# Designing an antibody Fv against a Woesebacteria RNA-binding protein

The starting design is an antibody Fv modelled against an RNA-binding protein from Candidatus Woesebacteria, possibly a single domain of it.

Target: MKKLLEFLVKGILGSDNFKIAEESENGQGHFIISVPKEMVGLIIGKEGKTIKTIRNLLRVKATLEKVGVSVSVQEES

Starting design: VH: EVQLVESGGGLVKPGGSLKLSCAASGFTFSRYPMSWVRQSPEKRLEWVAEVNSNGSYTYYPDTLTGRFTISRDNAKNTLYLEMTSLRSEDTAMYYCASEVYTGEYWGQGTLVTVSA VL: DIVMTQSPSSLAVSVGEKVTMSCRSSQSLYLSSVNLNAVAWFQQKPGQSPKMLIYWASYRSSGVPDRFTGSGSGTDFTLTISSVQAEDLAVYYCKQFVGPDTFGGGTKLEIK

Predicted structure:
Amino acid sequence: MKKLLEFLVKGILGSDNFKIAEESENGQGHFIISVPKEMVGLIIGKEGKTIKTIRNLLRVKATLEKVGVSVSVQEES
Amino acid sequence: EVQLVESGGGLVKPGGSLKLSCAASGFTFSRYPMSWVRQSPEKRLEWVAEVNSNGSYTYYPDTLTGRFTISRDNAKNTLYLEMTSLRSEDTAMYYCASEVYTGEYWGQGTLVTVSA
Amino acid sequence: DIVMTQSPSSLAVSVGEKVTMSCRSSQSLYLSSVNLNAVAWFQQKPGQSPKMLIYWASYRSSGVPDRFTGSGSGTDFTLTISSVQAEDLAVYYCKQFVGPDTFGGGTKLEIK
Repeated sequence: MKKLLEFLVKGILGSDNFKIAEESENGQGHFIISVPKEMVGLIIGKEGKTIKTIRNLLRVKATLEKVGVSVSVQEES
Repeated sequence: EVQLVESGGGLVKPGGSLKLSCAASGFTFSRYPMSWVRQSPEKRLEWVAEVNSNGSYTYYPDTLTGRFTISRDNAKNTLYLEMTSLRSEDTAMYYCASEVYTGEYWGQGTLVTVSA
Repeated sequence: DIVMTQSPSSLAVSVGEKVTMSCRSSQSLYLSSVNLNAVAWFQQKPGQSPKMLIYWASYRSSGVPDRFTGSGSGTDFTLTISSVQAEDLAVYYCKQFVGPDTFGGGTKLEIK
């Protein structure tokens, strides 16, 4: 999951200037994408379409494997 | 058990404002995006707003941009919808919803009636 | 926006009968990146909120009886109830999630 997400985000940003943290609680995964403020719009996309596409891809794997997964985006401080 | 409970609906005159609330429990609220969906008296369903998990980004259909504001308070496990410049066509049952785990869960709804 | 069209608008059947209802989209809902169709089906019983039955066109949500089957691809999707039960009285909606979510107009199932 984390490696797939790193691959997707690198492709969208065209750089390695991001961080992905993984949290796990009760067997449910949560990924936090930290990007520079100027790059948040690239991850979100028009009307949230890019972040929705990322969530949908993760949800396919979660649906097939019957596990919980979530993702959020934040500004790098 | 995932539970979503809406409140704040009521009767309001055209041009008025109303703020809806949705209390969430049974899941880690701060990890999931939240949405508002409305159902007209004709039973048609329409997505009206979404907010990401930490509240930093909001999304709206083009037809509703500028009149509705979605927000969340993760410390209180509460989702909000602020509606302004209300019109009769905004009369609907308003549901909050979230994709939690592999499911999509909806609250019971709160009724908003816009009438002179 | 992607227009979702459901048919029929209503139907009435007896318990034990097979029911088929249709959902058609104005654009393909197939996502080649995952080889799945971005369609969900919802059930709304009288006085209740919608509940998800089917996700990704054919995957049943937890607790959904086997009599509910989703099928189809591209622009044409079907929800089938193999042997209708009294508790299946509801309005059924399809939703696409390729772009911003849009819903079909619903199919009302009545039990004779």

All structures and binding outcomes here are computed, not measured. Numbering is sequential along each chain. Binder residues are marked VH or VL; the rest belong to the target.

VH spans the target's strands around Glu25 and Ser70 and reaches Ile44, while VL lies along the helix bearing Asn56 and Val60. Acidic binder residues meet that helix's Lys52, Arg55 and Arg59. Each trial modifies the current lead, initially this design, and is compared with it.

## Trial 1

VL Tyr55 rests against Arg59, and VL Asp101 forms a salt bridge with Lys52. Do VL Y55N and D101T together weaken binding?

Prediction: No, binding looks unaffected, and the lead stays. Neither new residue keeps a steady contact, suggesting that both original interactions are dispensable here.

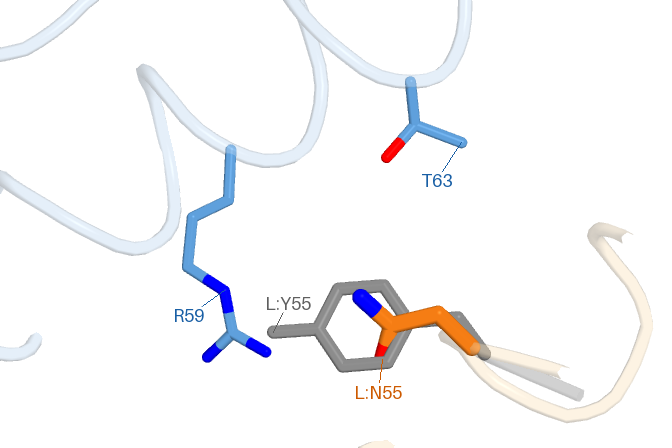
VL Y55N near Arg59 and Thr63, with the old side chain gray, the new one orange and target residues blue. The close-ups each come from a single predicted structure, whose polar contacts are dashed; a bond that most other predictions lack is treated as absent in the text.

## Trial 2

VL Phe97 lies against Asn56 and hydrogen-bonds to it through the backbone. Might the VL F97Y variant bind more poorly?

Prediction: Yes, poorer binding is expected. The variant cannot be placed reliably, so the added hydroxyl's effect is unexplained.

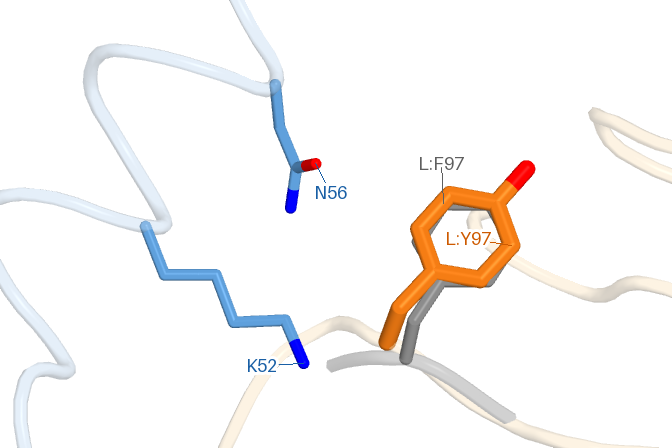
VL F97Y near Lys52 and Asn56.

## Trial 3

VH Tyr57 covers Val40 and Ile44, and VL Tyr55 meets Arg59. Does VH Y57K with VL Y55D bind more tightly than the current lead?

Prediction: No; binding is weaker, and the pose uncertain. Lysine may suit that hydrophobic patch poorly, though either replacement could be responsible.

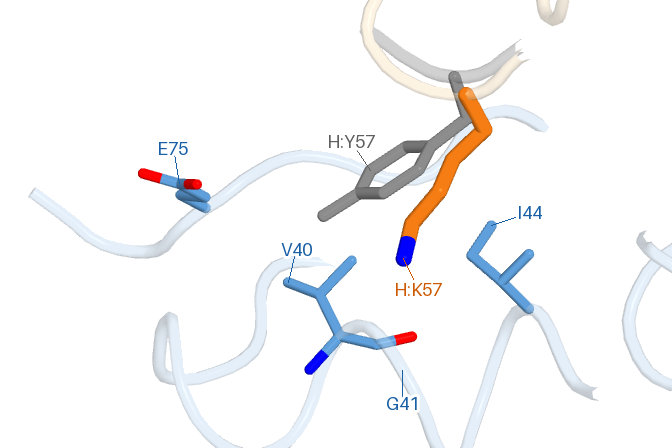
VH Y57K, overlaid on the earlier pose, near Val40 and Ile44.

## Trial 4

Were the binder to carry VL Y55W, enlarging the ring beside Arg59, how would it fare?

Prediction: Likely far worse, with no dependable pose. Since the smaller asparagine is tolerated in trial 1, tryptophan may be too bulky.

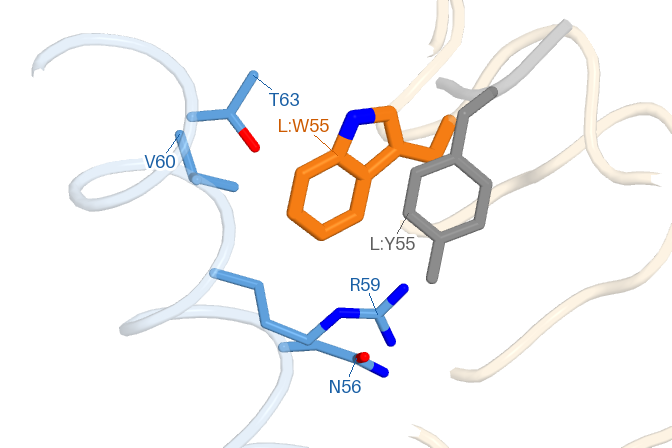
VL Y55W near Asn56, Arg59, Val60 and Thr63.

## Trial 5

VH Ser53 grazes Val71 and Ser72, while VL Asp101 pairs with Lys52. With VH S53Y and VL D101I, would binding suffer?

Prediction: Yes, severely, and the placement is unclear. Trial 1 tolerates losing that salt bridge, so crowding by tyrosine or a poor fit for isoleucine seems likelier.

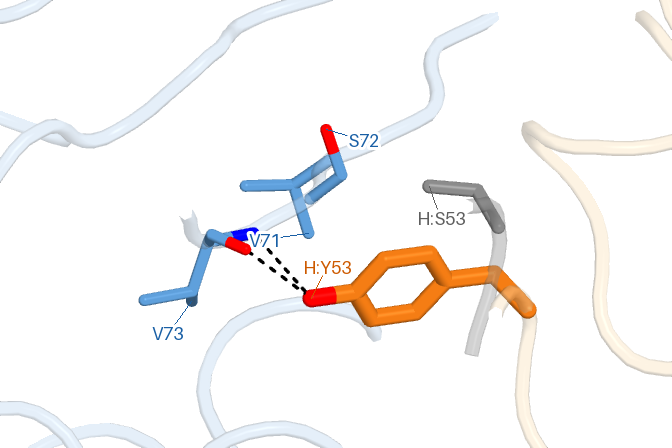
VH S53Y near Val71, Ser72 and Val73.

## Trial 6

VH Pro33 touches Arg55, and VH Tyr57 touches Val40 and Ile44. Do VH P33A and Y57W improve or spoil binding?

Prediction: They tend to spoil it, leaving no reliable pose. Alanine may loosen the loop, or tryptophan may overfill the patch.

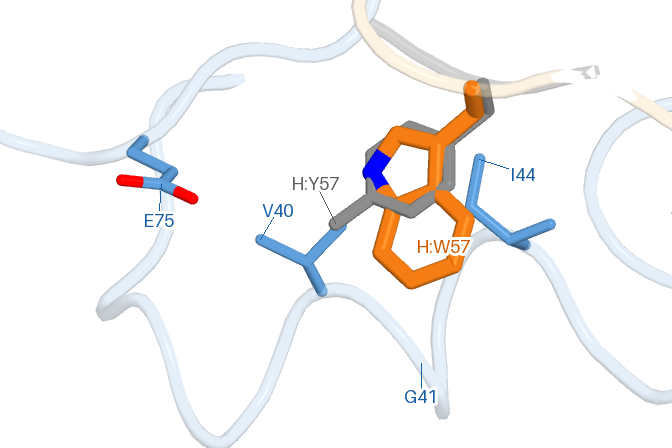
VH Y57W near Val40 and Ile44.

## Trial 7

VH Asn52 brushes Val73, and VL Phe97 contacts Asn56. Do VH N52D and VL F97Y weaken binding?

Prediction: Yes, they do, and the pose is doubtful. VL F97Y alone does likewise, so little can be inferred about the aspartate.

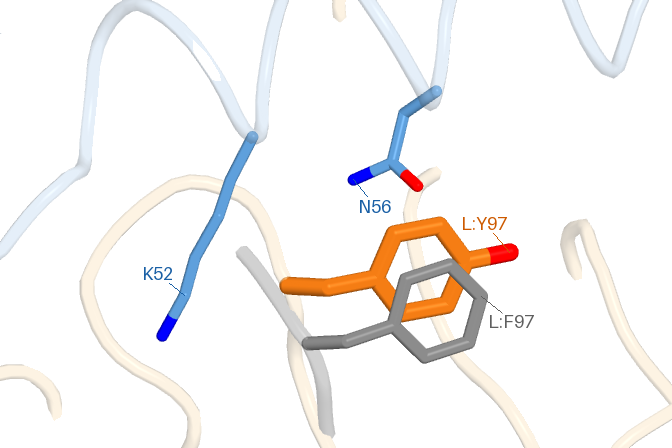
VL F97Y near Lys52 and Asn56.

## Trial 8

VH Ser53 skims Val71 and Ser72; VH Glu99 forms a salt bridge with Arg59. Might VH S53T with E99R bind more poorly?

Prediction: Yes, much poorer binding is expected, without a trustworthy pose. Arginine facing Arg59 plausibly turns attraction into repulsion, although threonine may contribute.

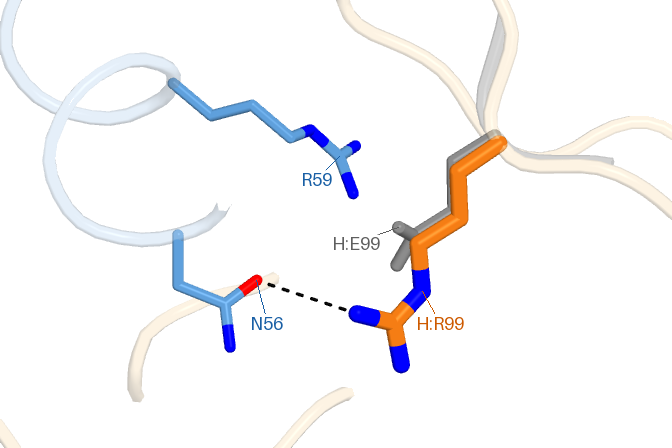
VH E99R near Asn56 and Arg59.

## Trial 9

Neither VH Val100 nor VL Ala38 steadily touches the target. Does VH V100I with VL A38F bind more tightly?

Prediction: Yes, and this becomes the current lead. VL Phe38 reaches Asn56, perhaps filling a gap, while VH Ile100 makes no lasting contact; their contributions remain unseparated.

Elsewhere, VH Asp62 gains a salt bridge to Lys46, and backbone hydrogen bonds link it to Glu47 and VH Tyr101 to Arg59. VL Trp56 leaves Asn56, and VL Tyr59 leaves Thr63 and Leu64.

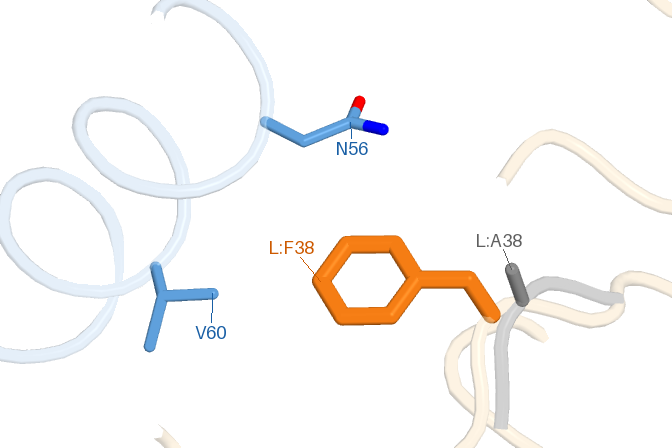
VL A38F near Asn56 and Val60.

## Trial 10

VH Thr28 only just reaches Glu25. How would a binder carrying VH T28Q fare?

Prediction: Likely on par with the current lead, which stays. Glutamine is equally peripheral, and a new contact between VH Tyr101 and Val67 brings no evident gain.

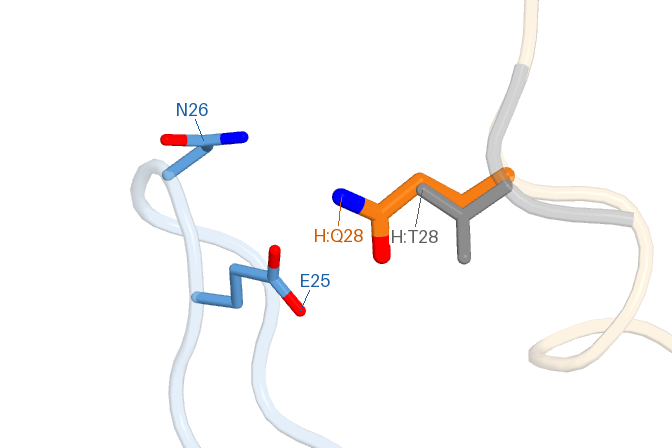
VH T28Q near Glu25 and Asn26.

## Trial 11

VH Arg31 forms salt bridges with Glu23 and Glu25 and contacts His30 and Ser70; VH Tyr57 touches Val40. With VH R31K and Y57K, would binding suffer?

Prediction: Yes, badly, with no clear pose. VH Y57K also appears in trial 3, casting suspicion on it without clearing the other lysine.

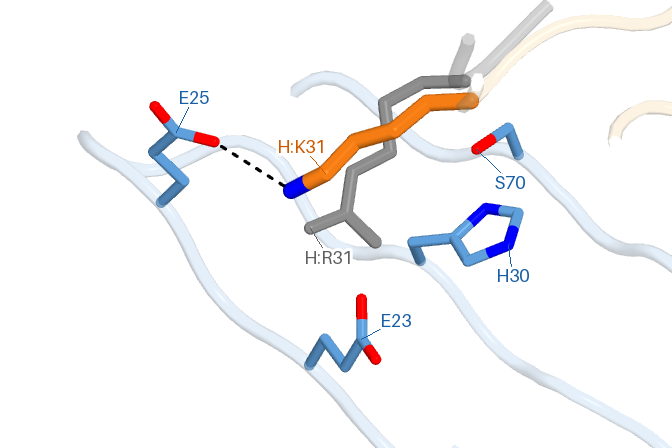
VH R31K near Glu23, Glu25, His30 and Ser70.

## Trial 12

VH Asn54 grazes Val73, and VH Tyr59 lies over Ile44, Glu47 and Gly48. Do VH N54F and Y59R improve or spoil binding?

Prediction: They spoil it greatly, and the placement is unreliable. Losing a flat ring against this loop could matter, as could phenylalanine's bulk.

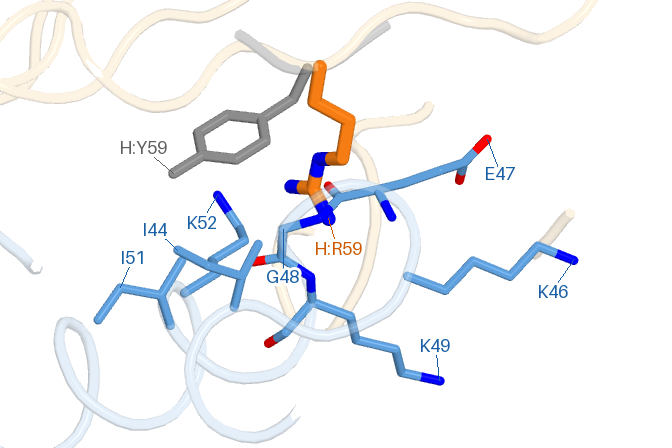
VH Y59R, overlaid on the earlier pose, near Ile44, Glu47 and Gly48.

## Trial 13

VH Tyr59 covers Ile44, Glu47 and Gly48, while VL Pro100 touches Glu47 and Lys49. Do VH Y59L and VL P100E weaken binding?

Prediction: Yes, sharply, leaving the pose unresolved. The ring is again missing, and glutamate may repel Glu47.

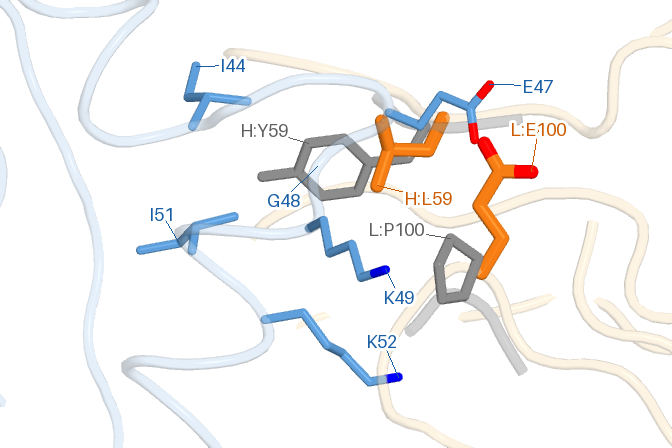
VH Y59L and VL P100E near Ile44, Glu47, Gly48 and Lys49.

## Trial 14

In the current lead, VL Phe97 has a backbone hydrogen bond to Asn56. Might VL F97Y now bind more poorly?

Prediction: No; binding should be similar, so the lead stays. Tyrosine keeps that bond, and the contrast with trial 2 suggests that its surroundings matter.

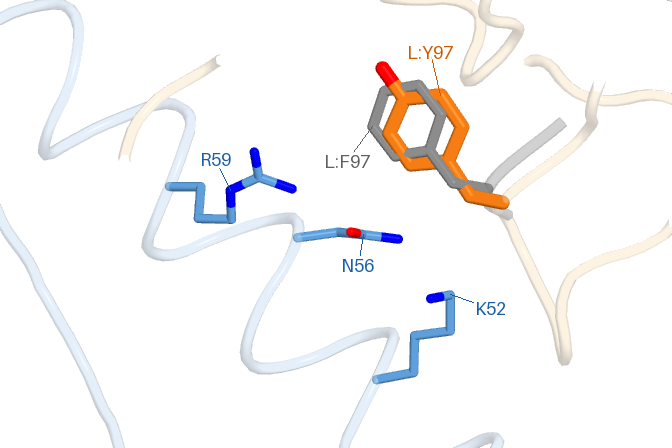
VL F97Y near Lys52, Asn56 and Arg59.

## Trial 15

VH Arg31 engages Glu23, Glu25, His30 and Ser70; VL Pro100 meets Glu47 and Lys49. Does VH R31Y with VL P100R bind more tightly?

Prediction: Yes, and the pair enters the current lead. VH Tyr31 spreads across Ser24, Glu25, Gln28 and His30, with backbone hydrogen bonds to His30 and Ser70. VL Arg100 keeps proline's contacts and hydrogen-bonds to the Glu47 backbone, despite nearby Lys52 and Arg55.

Hydrogen bonds also form from VH Thr28 to Gln28 and the VH Gly103 backbone to Arg59. Together, these gains may outweigh the lost salt bridges.

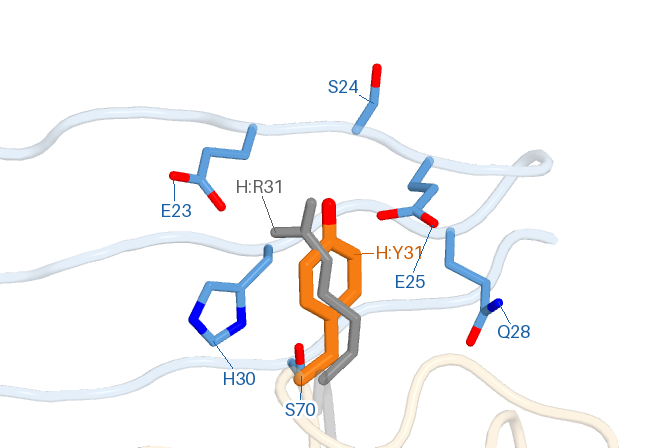
VH R31Y near Glu23, Ser24, Glu25, Gln28, His30 and Ser70.

## Trial 16

VH Tyr32 hydrogen-bonds to Gln28 and leans on it and Ser70. How would VH Y32A fare?

Prediction: Likely on par, leaving the lead unchanged. Alanine loses these contacts, but VH Glu99 settles against Arg59 and VL Phe38 against Val60, perhaps compensating.

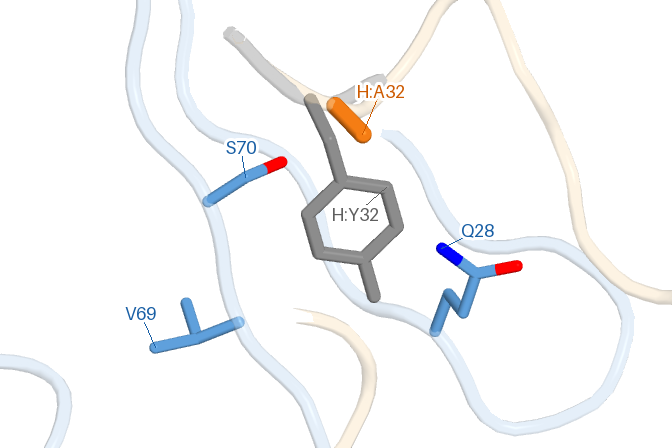
VH Y32A near Gln28, Val69 and Ser70.

## Trial 17

VL Phe97 still has its backbone bond to Asn56. If VL F97Y were made in this lead, would binding suffer?

Prediction: No, it would improve, so the replacement is kept. The local bond is unchanged. Farther away, VH Thr28 hydrogen-bonds to Glu25 and VH Ser53 to His30, while VH Tyr31 reaches Glu23 but loses its His30 backbone bond. A subtle repositioning may explain the gain.

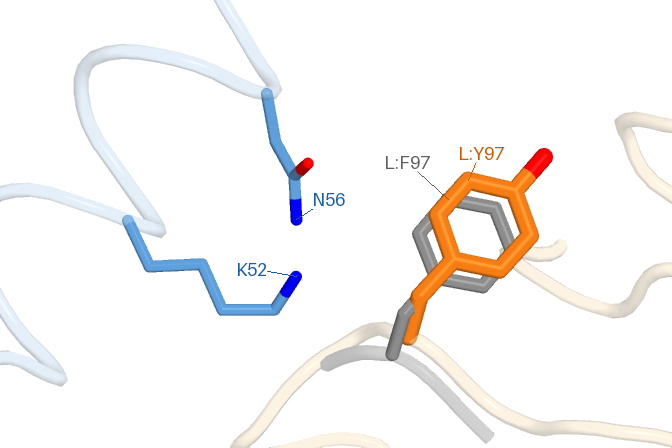
VL F97Y near Lys52 and Asn56.

## Trial 18

VH Tyr32 contacts Ser70 and hydrogen-bonds to Gln28. Does VH Y32F improve or spoil binding?

Prediction: It spoils it greatly. Phenylalanine retains only Ser70; VH Thr28 loses Glu25, and VH Tyr31 loses Glu23 and Ser24. VH Tyr101 gains Gly68 and VL Trp56 gains Arg59, evidently without compensating.

Because alanine is tolerated in the preceding lead, the missing hydrogen bond seems an incomplete explanation. A ring without its polar anchor may displace the loop.

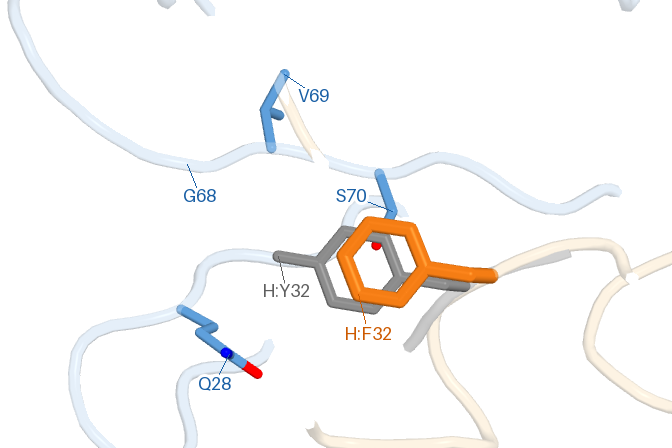
VH Y32F near Gln28, Gly68, Val69 and Ser70.

## What the target wants

The best design comes from trial 17 and carries VH R31Y and V100I with VL A38F, F97Y and P100R. It is predicted to bind far better than the start, with a confidently modelled interface.

Final design: VH: EVQLVESGGGLVKPGGSLKLSCAASGFTFSYYPMSWVRQSPEKRLEWVAEVNSNGSYTYYPDTLTGRFTISRDNAKNTLYLEMTSLRSEDTAMYYCASEIYTGEYWGQGTLVTVSA VL: DIVMTQSPSSLAVSVGEKVTMSCRSSQSLYLSSVNLNFVAWFQQKPGQSPKMLIYWASYRSSGVPDRFTGSGSGTDFTLTISSVQAEDLAVYYCKQYVGRDTFGGGTKLEIK

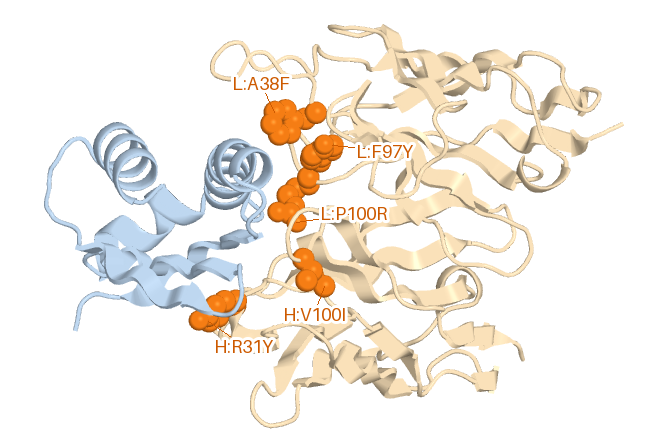
The final complex, with the target pale blue, the binder pale orange and side chains that differ from the start as orange spheres.

The predictions favor tyrosine at VH 31 over the strands around Glu25 and His30, and at VH 57 and 59 around Ile44. Along the helix, they favor acidic VH Glu50 and Glu99 facing Arg55, with the latter also against Arg59, and hydrophobic VL Val34, Leu36, Phe38 and Trp56 around Val60. VL Arg100 suits the loop at Glu47. Much of this rests on contacts or paired replacements, and the benefit of VL Tyr97 appears only once the other changes are present.

The clearest things to avoid are tryptophan at VL 55 and phenylalanine at VH 32. Paired trials also caution against a positive charge at VH 99, removing the tyrosines at VH 57 and 59, and enlarging VH 53 or 54.